The surface this nanobody covers on the KEOPS complex Pcc1-like subunit, from a Candidatus Bathyarchaeota archaeon, spans a helix and the strands beside it, mixing charged and hydrophobic side chains. All structures and binding outcomes here are computed predictions, with no experiment behind them.

Target sequence: MGNSKMRAHAVVHLDFPSQKQSKIMLKALRPETRTMSARRSRVYIEGRGKTLIIRFEAEDTSALRASINSFLRWVFLTKTVLKSVDKFQFADK

Starting nanobody: QVQLVESGGGLVQAGGSLRLSCAASRRLSRSIAVAWFRQAPGKEREFVAKISRVLRETTYGDSVKGRFTISRDNAEYLVYLQMDSLKPEDTAVYYCAALEYGGWDDEAEEYDYWGQGTQVTVSS

Folding the sequences together gives this model.
């Protein structure tokens, strides 16, 4: 089950204001990369400086597009939730 | 859960070559990166070489660039480090590591699985 079965791929770069922020985001997104990886697609995430680099591999362009769209929606949701939790924690202390 | 076992270490004269192997207990198909680190006595662990799946590139530490080559097999059970033009300063315990859950592949602390190490000794 090597890369020859995955006929489509894309690499997405997500830039953040700081490496601290990108590390927090990676930790929050990491479990979802395992959940979204499936028979027809794989999602990999790594950090470099203040950037998260995400590689999507899929059997075809349809599966690839679905993977990208689903994961980026998750990125937006995660960013919003982390922002709310951070504000709440600060207010409680 | 992955176990990594290094082999191929030993004694070699300066200018010589060694090939290290790292065998994984299961396929490394989920790995973001696989890497070699080394540690000489009394020194901190030093980055040697890595393969990044995300960017599909190899990177080397400055002290080994041009002399060492990292690769992996198509079955993704094995990672190799070809070491040429060896110097006494290359003497160290060499560790194989895998970054499976995402992270910064240039930071040793980010790596999820580690081998026990193999000794490489380069004599004058």
């Amino acid at each position: 089950m090597g890369n020859s079965k995955m006929r489509a791929h894309a690499v997405v770069h997500l830039d953040f204001p700081s490496q601290k922020q990108s590390k927090i985001m990676l930790k929050a997104l990491r479990p979802e990369t395992r959940t979204m990886s499936a028979r027809r697609s794989r999602v990999y995430i790594e950090g470099r400086g203040k950037t998260l680099i995400i590689r999507f591999e899929a059997e075809d362009t349809s599966a690839l597009r679905a993977s990208i769209n689903s994961f980026l929606r998750w990125v937006f949701l995660t960013k919003t939730v982390l922002k709310s939790v951070d504000k709440f924690q600060f207010a409680d202390k | 859960q992955v176990q990594l076992v290094e082999s191929g270490g030993g004694l070699v004269q300066a200018g010589g070559s060694l090939r290290l192997s790292c065998a994984a207990s299961r396929r490394l198909s989920r790995s973001i990166a696989v890497a070699w680190f080394r540690q000489a006595p009394g020194k901190e662990r030093e980055f040697v070489a890595k393969i990044s799946r995300v960017l599909r590139e190899t990177t080397y530490g400055d002290s080994v660039k041009g002399r060492f080559t990292i690769s992996r097999d198509n079955a993704e059970y094995l990672v190799y480090l070809q070491m040429d033009s060896l110097k006494p300063e290359d003497t160290a315990v060499y560790y194989c590591a895998a970054l499976e859950y995402g992270g910064w592949d240039d930071e040793a602390e980010e790596y999820d699985y580690w081998g026990q190490g193999t000794q490489v000794t380069v004599s004058s």

Numbering runs sequentially along each chain, and residues belong to the binder unless marked as the target's. Each candidate is made from, and compared with, the best design so far, called the baseline.

## Candidate 1

Q: In CDR2, S52 hydrogen-bonds to target E46 and L55 rests on target I53. In CDR3, D105 lies against target E46. Does S52Y+L55N+D105L gain or lose predicted affinity?

A: It loses predicted affinity. No reliable pose emerges, so contacts cannot tell us which mutation is responsible.

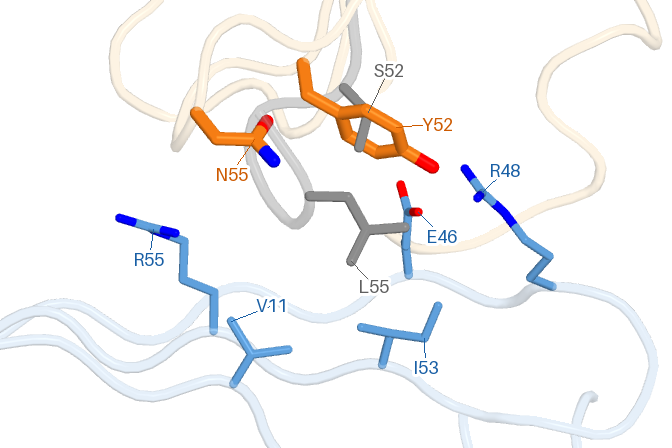
S52Y+L55N is laid onto the earlier pose, with old side chains gray, new ones orange, and target residues including E46 and I53 blue. Throughout, dashed lines are the polar contacts of just the one model drawn; the text counts only contacts that most of the models share.

## Candidate 2

Q: With L55G alone, removing the side chain that touches target I53, would the modelled binder hold on more firmly?

A: No, the predicted hold is weaker. Its placement is uncertain, but leucine probably supplies useful hydrophobic contact.

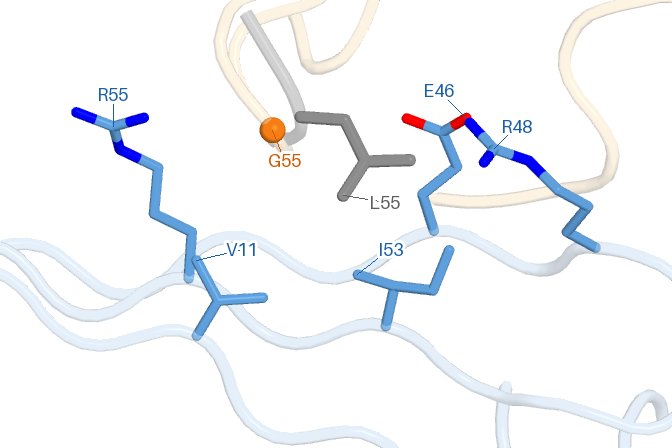
L55G is shown near target V11, I53 and R55.

## Candidate 3

Q: G103 in CDR3 shares a backbone hydrogen bond with target G47. Does G103A weaken predicted binding?

A: Yes, predicted binding falls sharply, with no dependable pose. The loop may need glycine's small size or its freedom to bend.

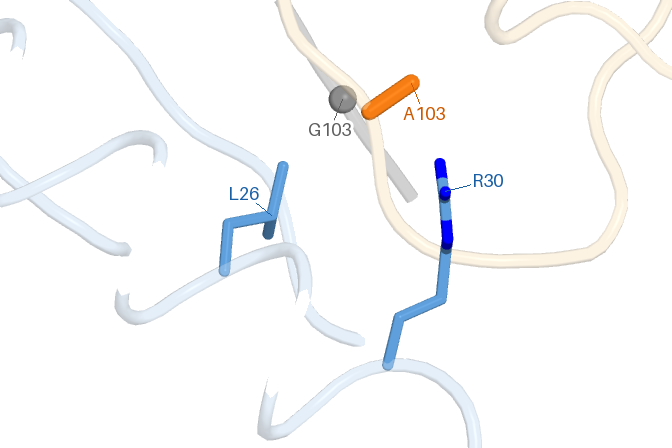
G103A is shown with target L26 and R30.

## Candidate 4

Q: D105 sits against target E46, another acidic residue. Is it true that D105I would leave predicted binding unaffected?

A: No, predicted binding rises greatly, and this becomes the baseline. I105 still touches target E46, while Y101 and G103 gain backbone hydrogen bonds to target I45. Isoleucine probably relieves charge repulsion while keeping the packing, letting CDR3 settle along the strand.

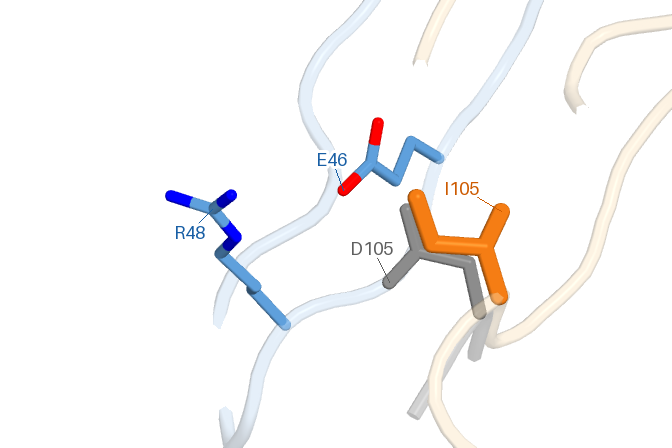
D105I is shown beside target E46 and R48.

## Candidate 5

Q: I32 in CDR1 touches target Y44, and E100 in CDR3 has a backbone hydrogen bond to target R30. W104 nestles among target S22, K23, L26, G47 and L52. How does I32A+E100L+W104F compare with the baseline in predicted affinity?

A: It loses much predicted affinity. A32 only grazes target I45, L100 has no lasting contact, and both backbone bonds to target I45 vanish. F104 still occupies the pocket, hinting that the trouble lies with the other mutations.

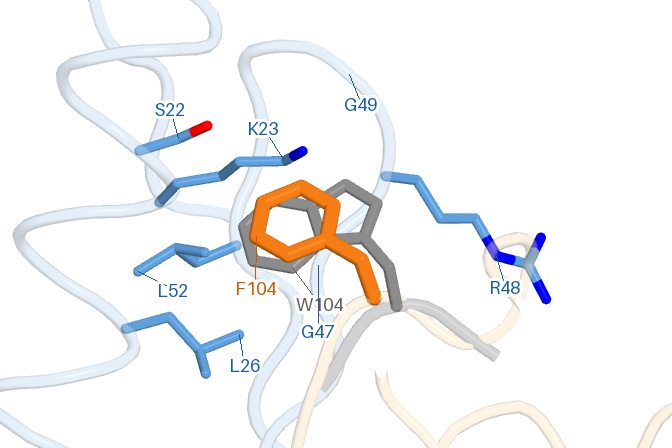
W104F is shown among target K23, L26 and L52.

## Candidate 6

Q: I32 meets target Y44, W104 fills the pocket, and Y101 lies against target R30 and R34 while bonding to the target I45 backbone. What is the expected effect of I32V+Y101D+W104F?

A: Binding is expected to improve, and all three mutations join the baseline. V32 and F104 keep similar contacts, D101 forms a salt bridge with target R34, and binder R30 gains hydrogen bonds to target T33, S37 and V43. An acid plausibly suits this arginine-rich patch, though its contribution is not isolated.

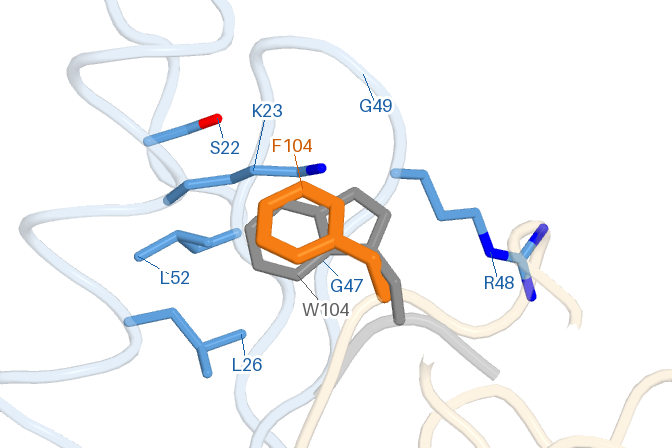
W104F is shown with target L26, R48 and L52.

## Candidate 7

Q: L99 in CDR3 makes no lasting target contact. Does L99M gain or lose predicted affinity?

A: Neither; predicted affinity is about the same, and the baseline stays. M99 also stays clear of the target, which may be why this swap of hydrophobic residues matters little.

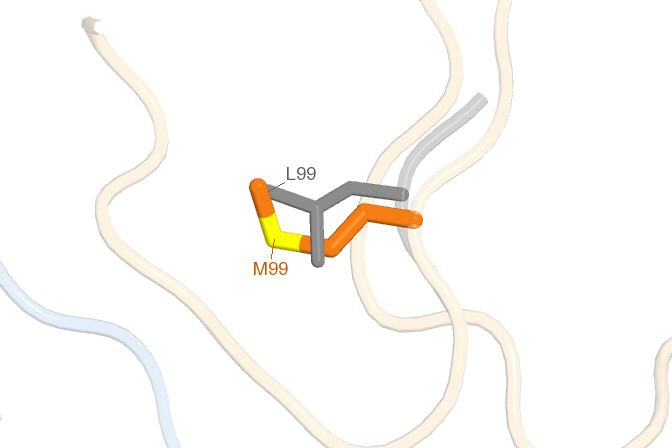
L99M is shown with no target residue close enough to draw.

## Candidate 8

Q: R53 in CDR2 hydrogen-bonds to target Y44, G102 has a backbone bond to target R30, and I105 contacts target E46, G47 and R48. Would R53Y+G102M+I105H give a firmer modelled hold?

A: No, the predicted hold is far weaker. Added bulk may disrupt the loops, but without a trustworthy pose the cause remains open.

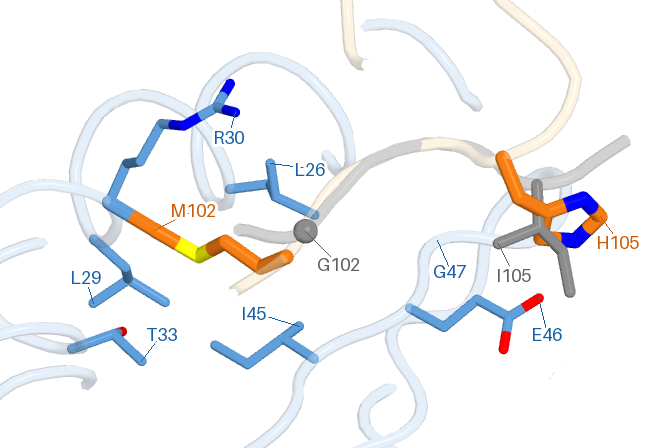
G102M+I105H is shown near target R30, I45 and E46.

## Candidate 9

Q: Binder R30 in CDR1 bonds to target T33, S37 and V43. V54 in CDR2 lies across the strands around target Y44 and I53, and G102 bonds to target R30. Does R30K+V54I+G102H weaken predicted binding?

A: Yes, the predicted loss is large. K30 merely brushes target Y44, I54 additionally reaches target V11, and H102 presses against target L26, R30 and I45. Losing arginine's hydrogen bonds or crowding position 102 could outweigh the new contacts.

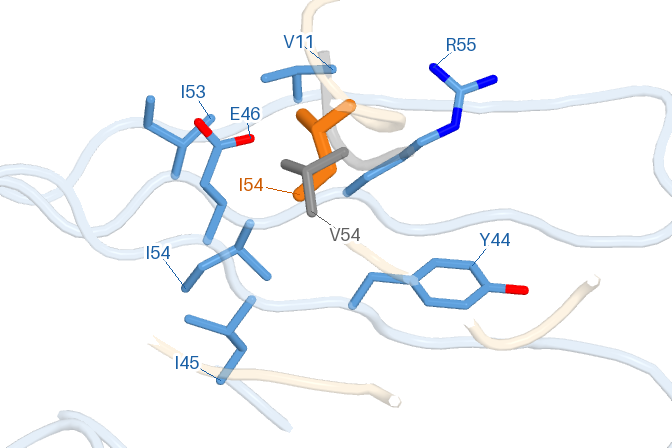
V54I is shown with target V11, Y44 and I53.

## Candidate 10

Q: Neither L99 nor D112, both in CDR3, steadily touches the target. Is it true that L99M+D112V would leave predicted binding unaffected?

A: No, predicted binding rises, and both mutations enter the baseline. Neither new residue makes a steady contact, and V32 loses its packing with target Y44, so contacts do not explain the gain. Since L99M alone is neutral, D112V or the pairing seems responsible, perhaps through loop shape.

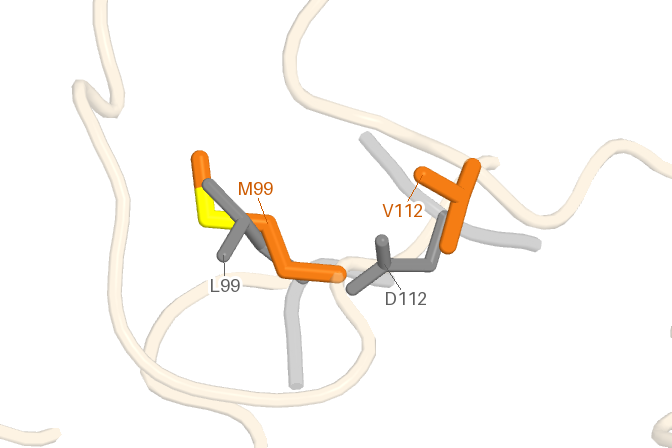
L99M+D112V is shown with no target residue within drawing range.

## Candidate 11

Q: G103 and I105 both make backbone bonds to target G47, flanking F104 in its pocket. Compared with the baseline, does G103I+F104Q+I105R gain or lose predicted affinity?

A: It loses heavily in predicted affinity and has no reliable pose. Plausible causes include bulk at 103, a missing ring at 104, and a positive charge near target R48.

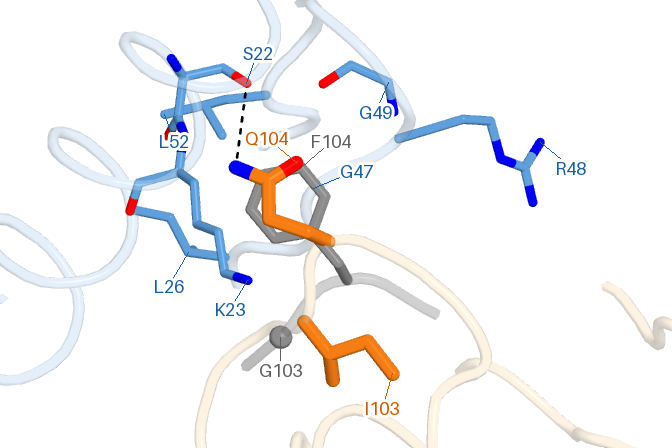
G103I+F104Q is shown near target L26, G47 and L52.

## Candidate 12

Q: G102 meets target R30 through a backbone hydrogen bond. In short, what is the expected effect of G102Y?

A: It is expected to diminish binding. Y102 keeps that bond, touches target T33, Y44 and I45, and bonds to the target V43 backbone. Meanwhile, binder R30 loses target S37, V43 and Y44, so tyrosine appears to displace a better-suited side chain.

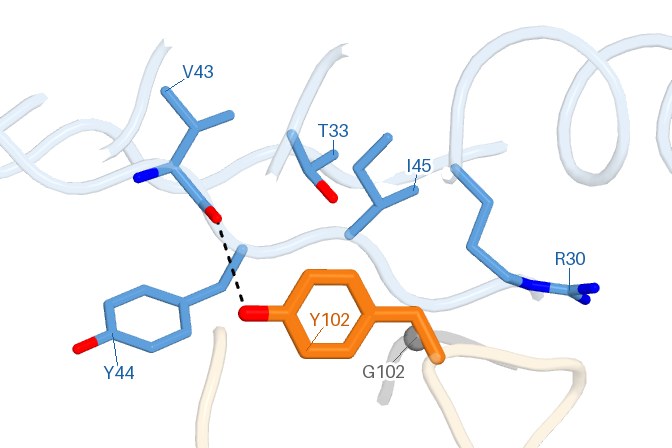
G102Y is shown with target T33, V43 and Y44.

## Candidate 13

Q: R56 in CDR2 lies against target R55 and forms a salt bridge with target E57, while F104 fills the pocket. Does R56W+F104Q gain or lose predicted affinity?

A: It loses predicted affinity. W56 touches target M1 and R55 but cannot form the salt bridge, and Q104 keeps only target K23, L26 and G47. Either the lost charge pair or the emptier pocket could account for this.

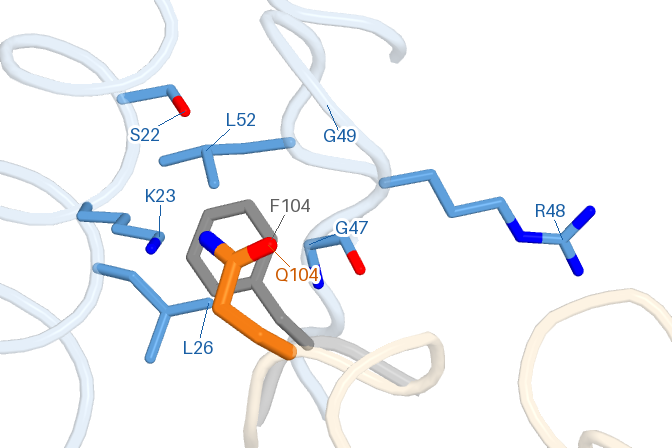
F104Q is shown among target K23, L26 and G47.

## Candidate 14

Q: G102 and G103 make backbone bonds to target R30 and G47, respectively. With G102V+G103A, would the modelled binder hold on more firmly?

A: No, it is predicted to hold far less firmly. Both bonds survive and V102 touches target R30 and I45, but binder R30 loses target V43 and Y44. Side chains here probably strain the loop or crowd its neighbors.

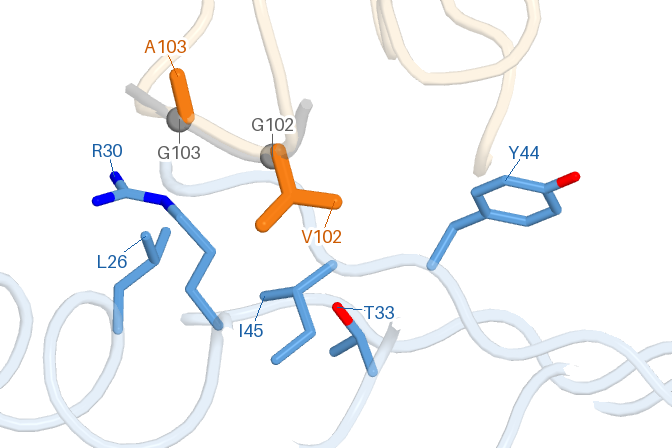
G102V+G103A is shown near target L26, R30 and I45.

## Candidate 15

Q: Binder E57 in CDR2 forms a salt bridge with target R48. Does E57R weaken predicted binding?

A: Yes, predicted binding drops steeply. The binder shifts, R57 pairs with target E46 and touches target I53, and binder R30 loses its bonds to target T33 and S37. Reversing the charge seems to favor a poorer overall placement, despite the new salt bridge.

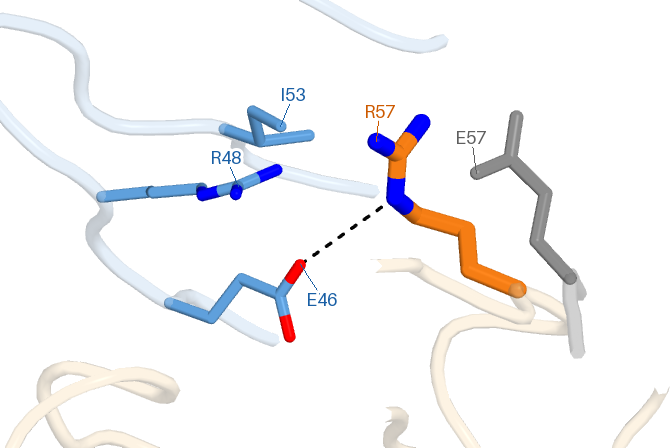
E57R is shown with target E46, R48 and I53.

## Candidate 16

Q: Binder R30 bonds to target T33, S37 and V43, S52 bonds to target E46, and F104 occupies the pocket. Is it true that R30H+S52R+F104W would leave predicted binding unaffected?

A: No, predicted binding falls greatly. In a shifted pose, H30 meets target M1, R52 pairs with target E46, and W104 stays in the pocket, while V54 loses target E46 and I53. Earlier baselines accommodate tryptophan, making the other two mutations likelier causes.

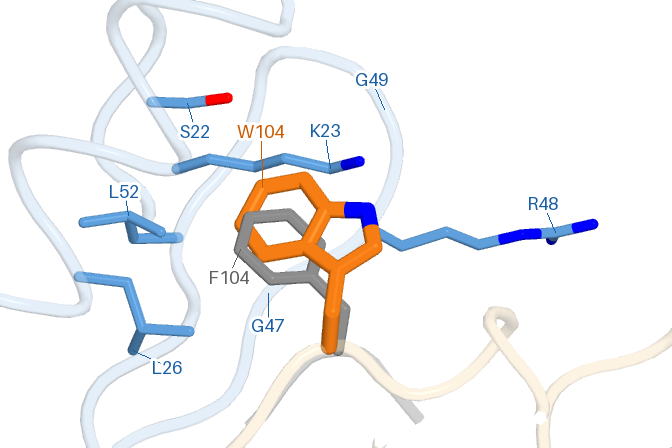
F104W is shown among target K23, L26 and L52.

## Candidate 17

Q: I105 rests against target E46 and R48 and shares a backbone bond with target G47. How does I105N compare with the baseline in predicted affinity?

A: Predicted affinity is far lower. N105 hydrogen-bonds to target E46, but the packing and backbone bond disappear, as do the hydrogen bonds of binder R30. Being uncharged is apparently not enough: this position seems to need nonpolar bulk against the carbon stems of those charged side chains.

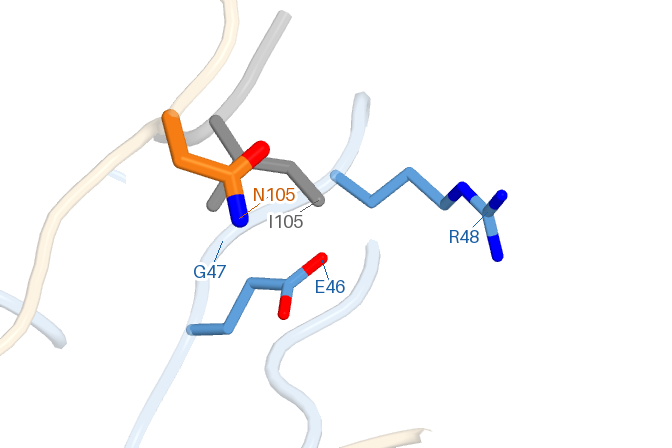
I105N is shown beside target E46, G47 and R48.

## Candidate 18

Q: Binder R30 contacts target T33, S37, V43 and Y44, while D101 touches target R30 and pairs with target R34. What effect is expected from R30I+D101Q?

A: Binding is expected to diminish greatly. I30 has no lasting contact, and Q101 takes over the arginine's site, adding a backbone bond to target I45. Although E100 now pairs with target R34, the rearrangement apparently fails to replace what the original two residues provide.

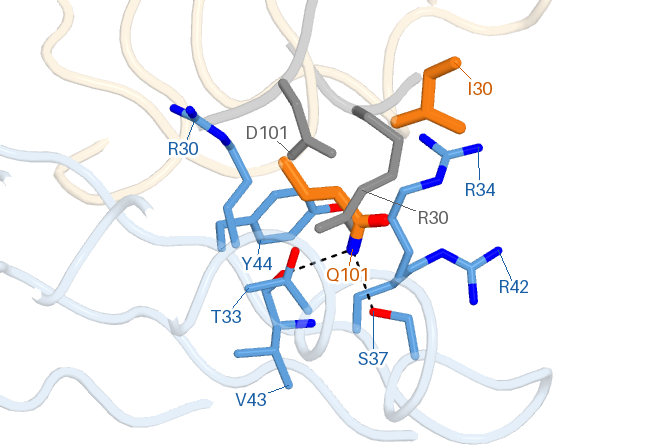
R30I+D101Q is shown with target T33, R34, S37 and Y44.

## The resulting design

Candidate 10 is the best overall, with far better predicted binding than the start. It carries I32V+L99M+Y101D+W104F+D105I+D112V, and its interface is modelled with confidence.

Final sequence: QVQLVESGGGLVQAGGSLRLSCAASRRLSRSVAVAWFRQAPGKEREFVAKISRVLRETTYGDSVKGRFTISRDNAEYLVYLQMDSLKPEDTAVYYCAAMEDGGFIDEAEEYVYWGQGTQVTVSS

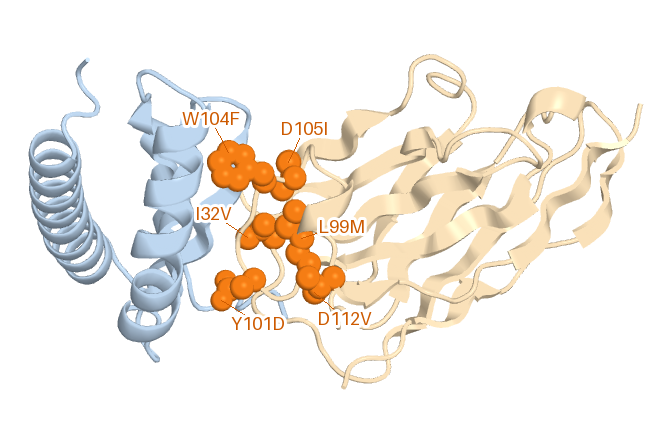
The final complex shows the target in pale blue, the binder in pale orange, and side chains that differ from the start as orange spheres.

## What this target wants

The predictions favor a CDR3 that lies closely along the strand at target G47. Glycines at 102 and 103 appear to permit that approach, an aromatic ring at 104 fills the pocket by target L26 and L52, and isoleucine at 105 rests against target E46 and R48. Position 105 gives the clearest lesson, since isoleucine does far better than either aspartate or asparagine.

Around this core, the favored design pairs acids with target arginines: binder E57 with target R48, and D101 with target R34. Binder R30 supplies hydrogen bonds to target T33, S37 and V43, although positions 30 and 101 are never changed alone. In CDR2, small, polar S52 meets target E46, and hydrophobic V54 and L55 cover target I53. Valine at 112, alongside M99, seems to help indirectly.

The predictions argue against adding side chains at 102 or 103, placing polar residues at 104 or 105, stripping the side chain from 55, or reversing the charge at 57. They also caution against new contacts that come at the price of displacing binder R30 or shifting the whole pose.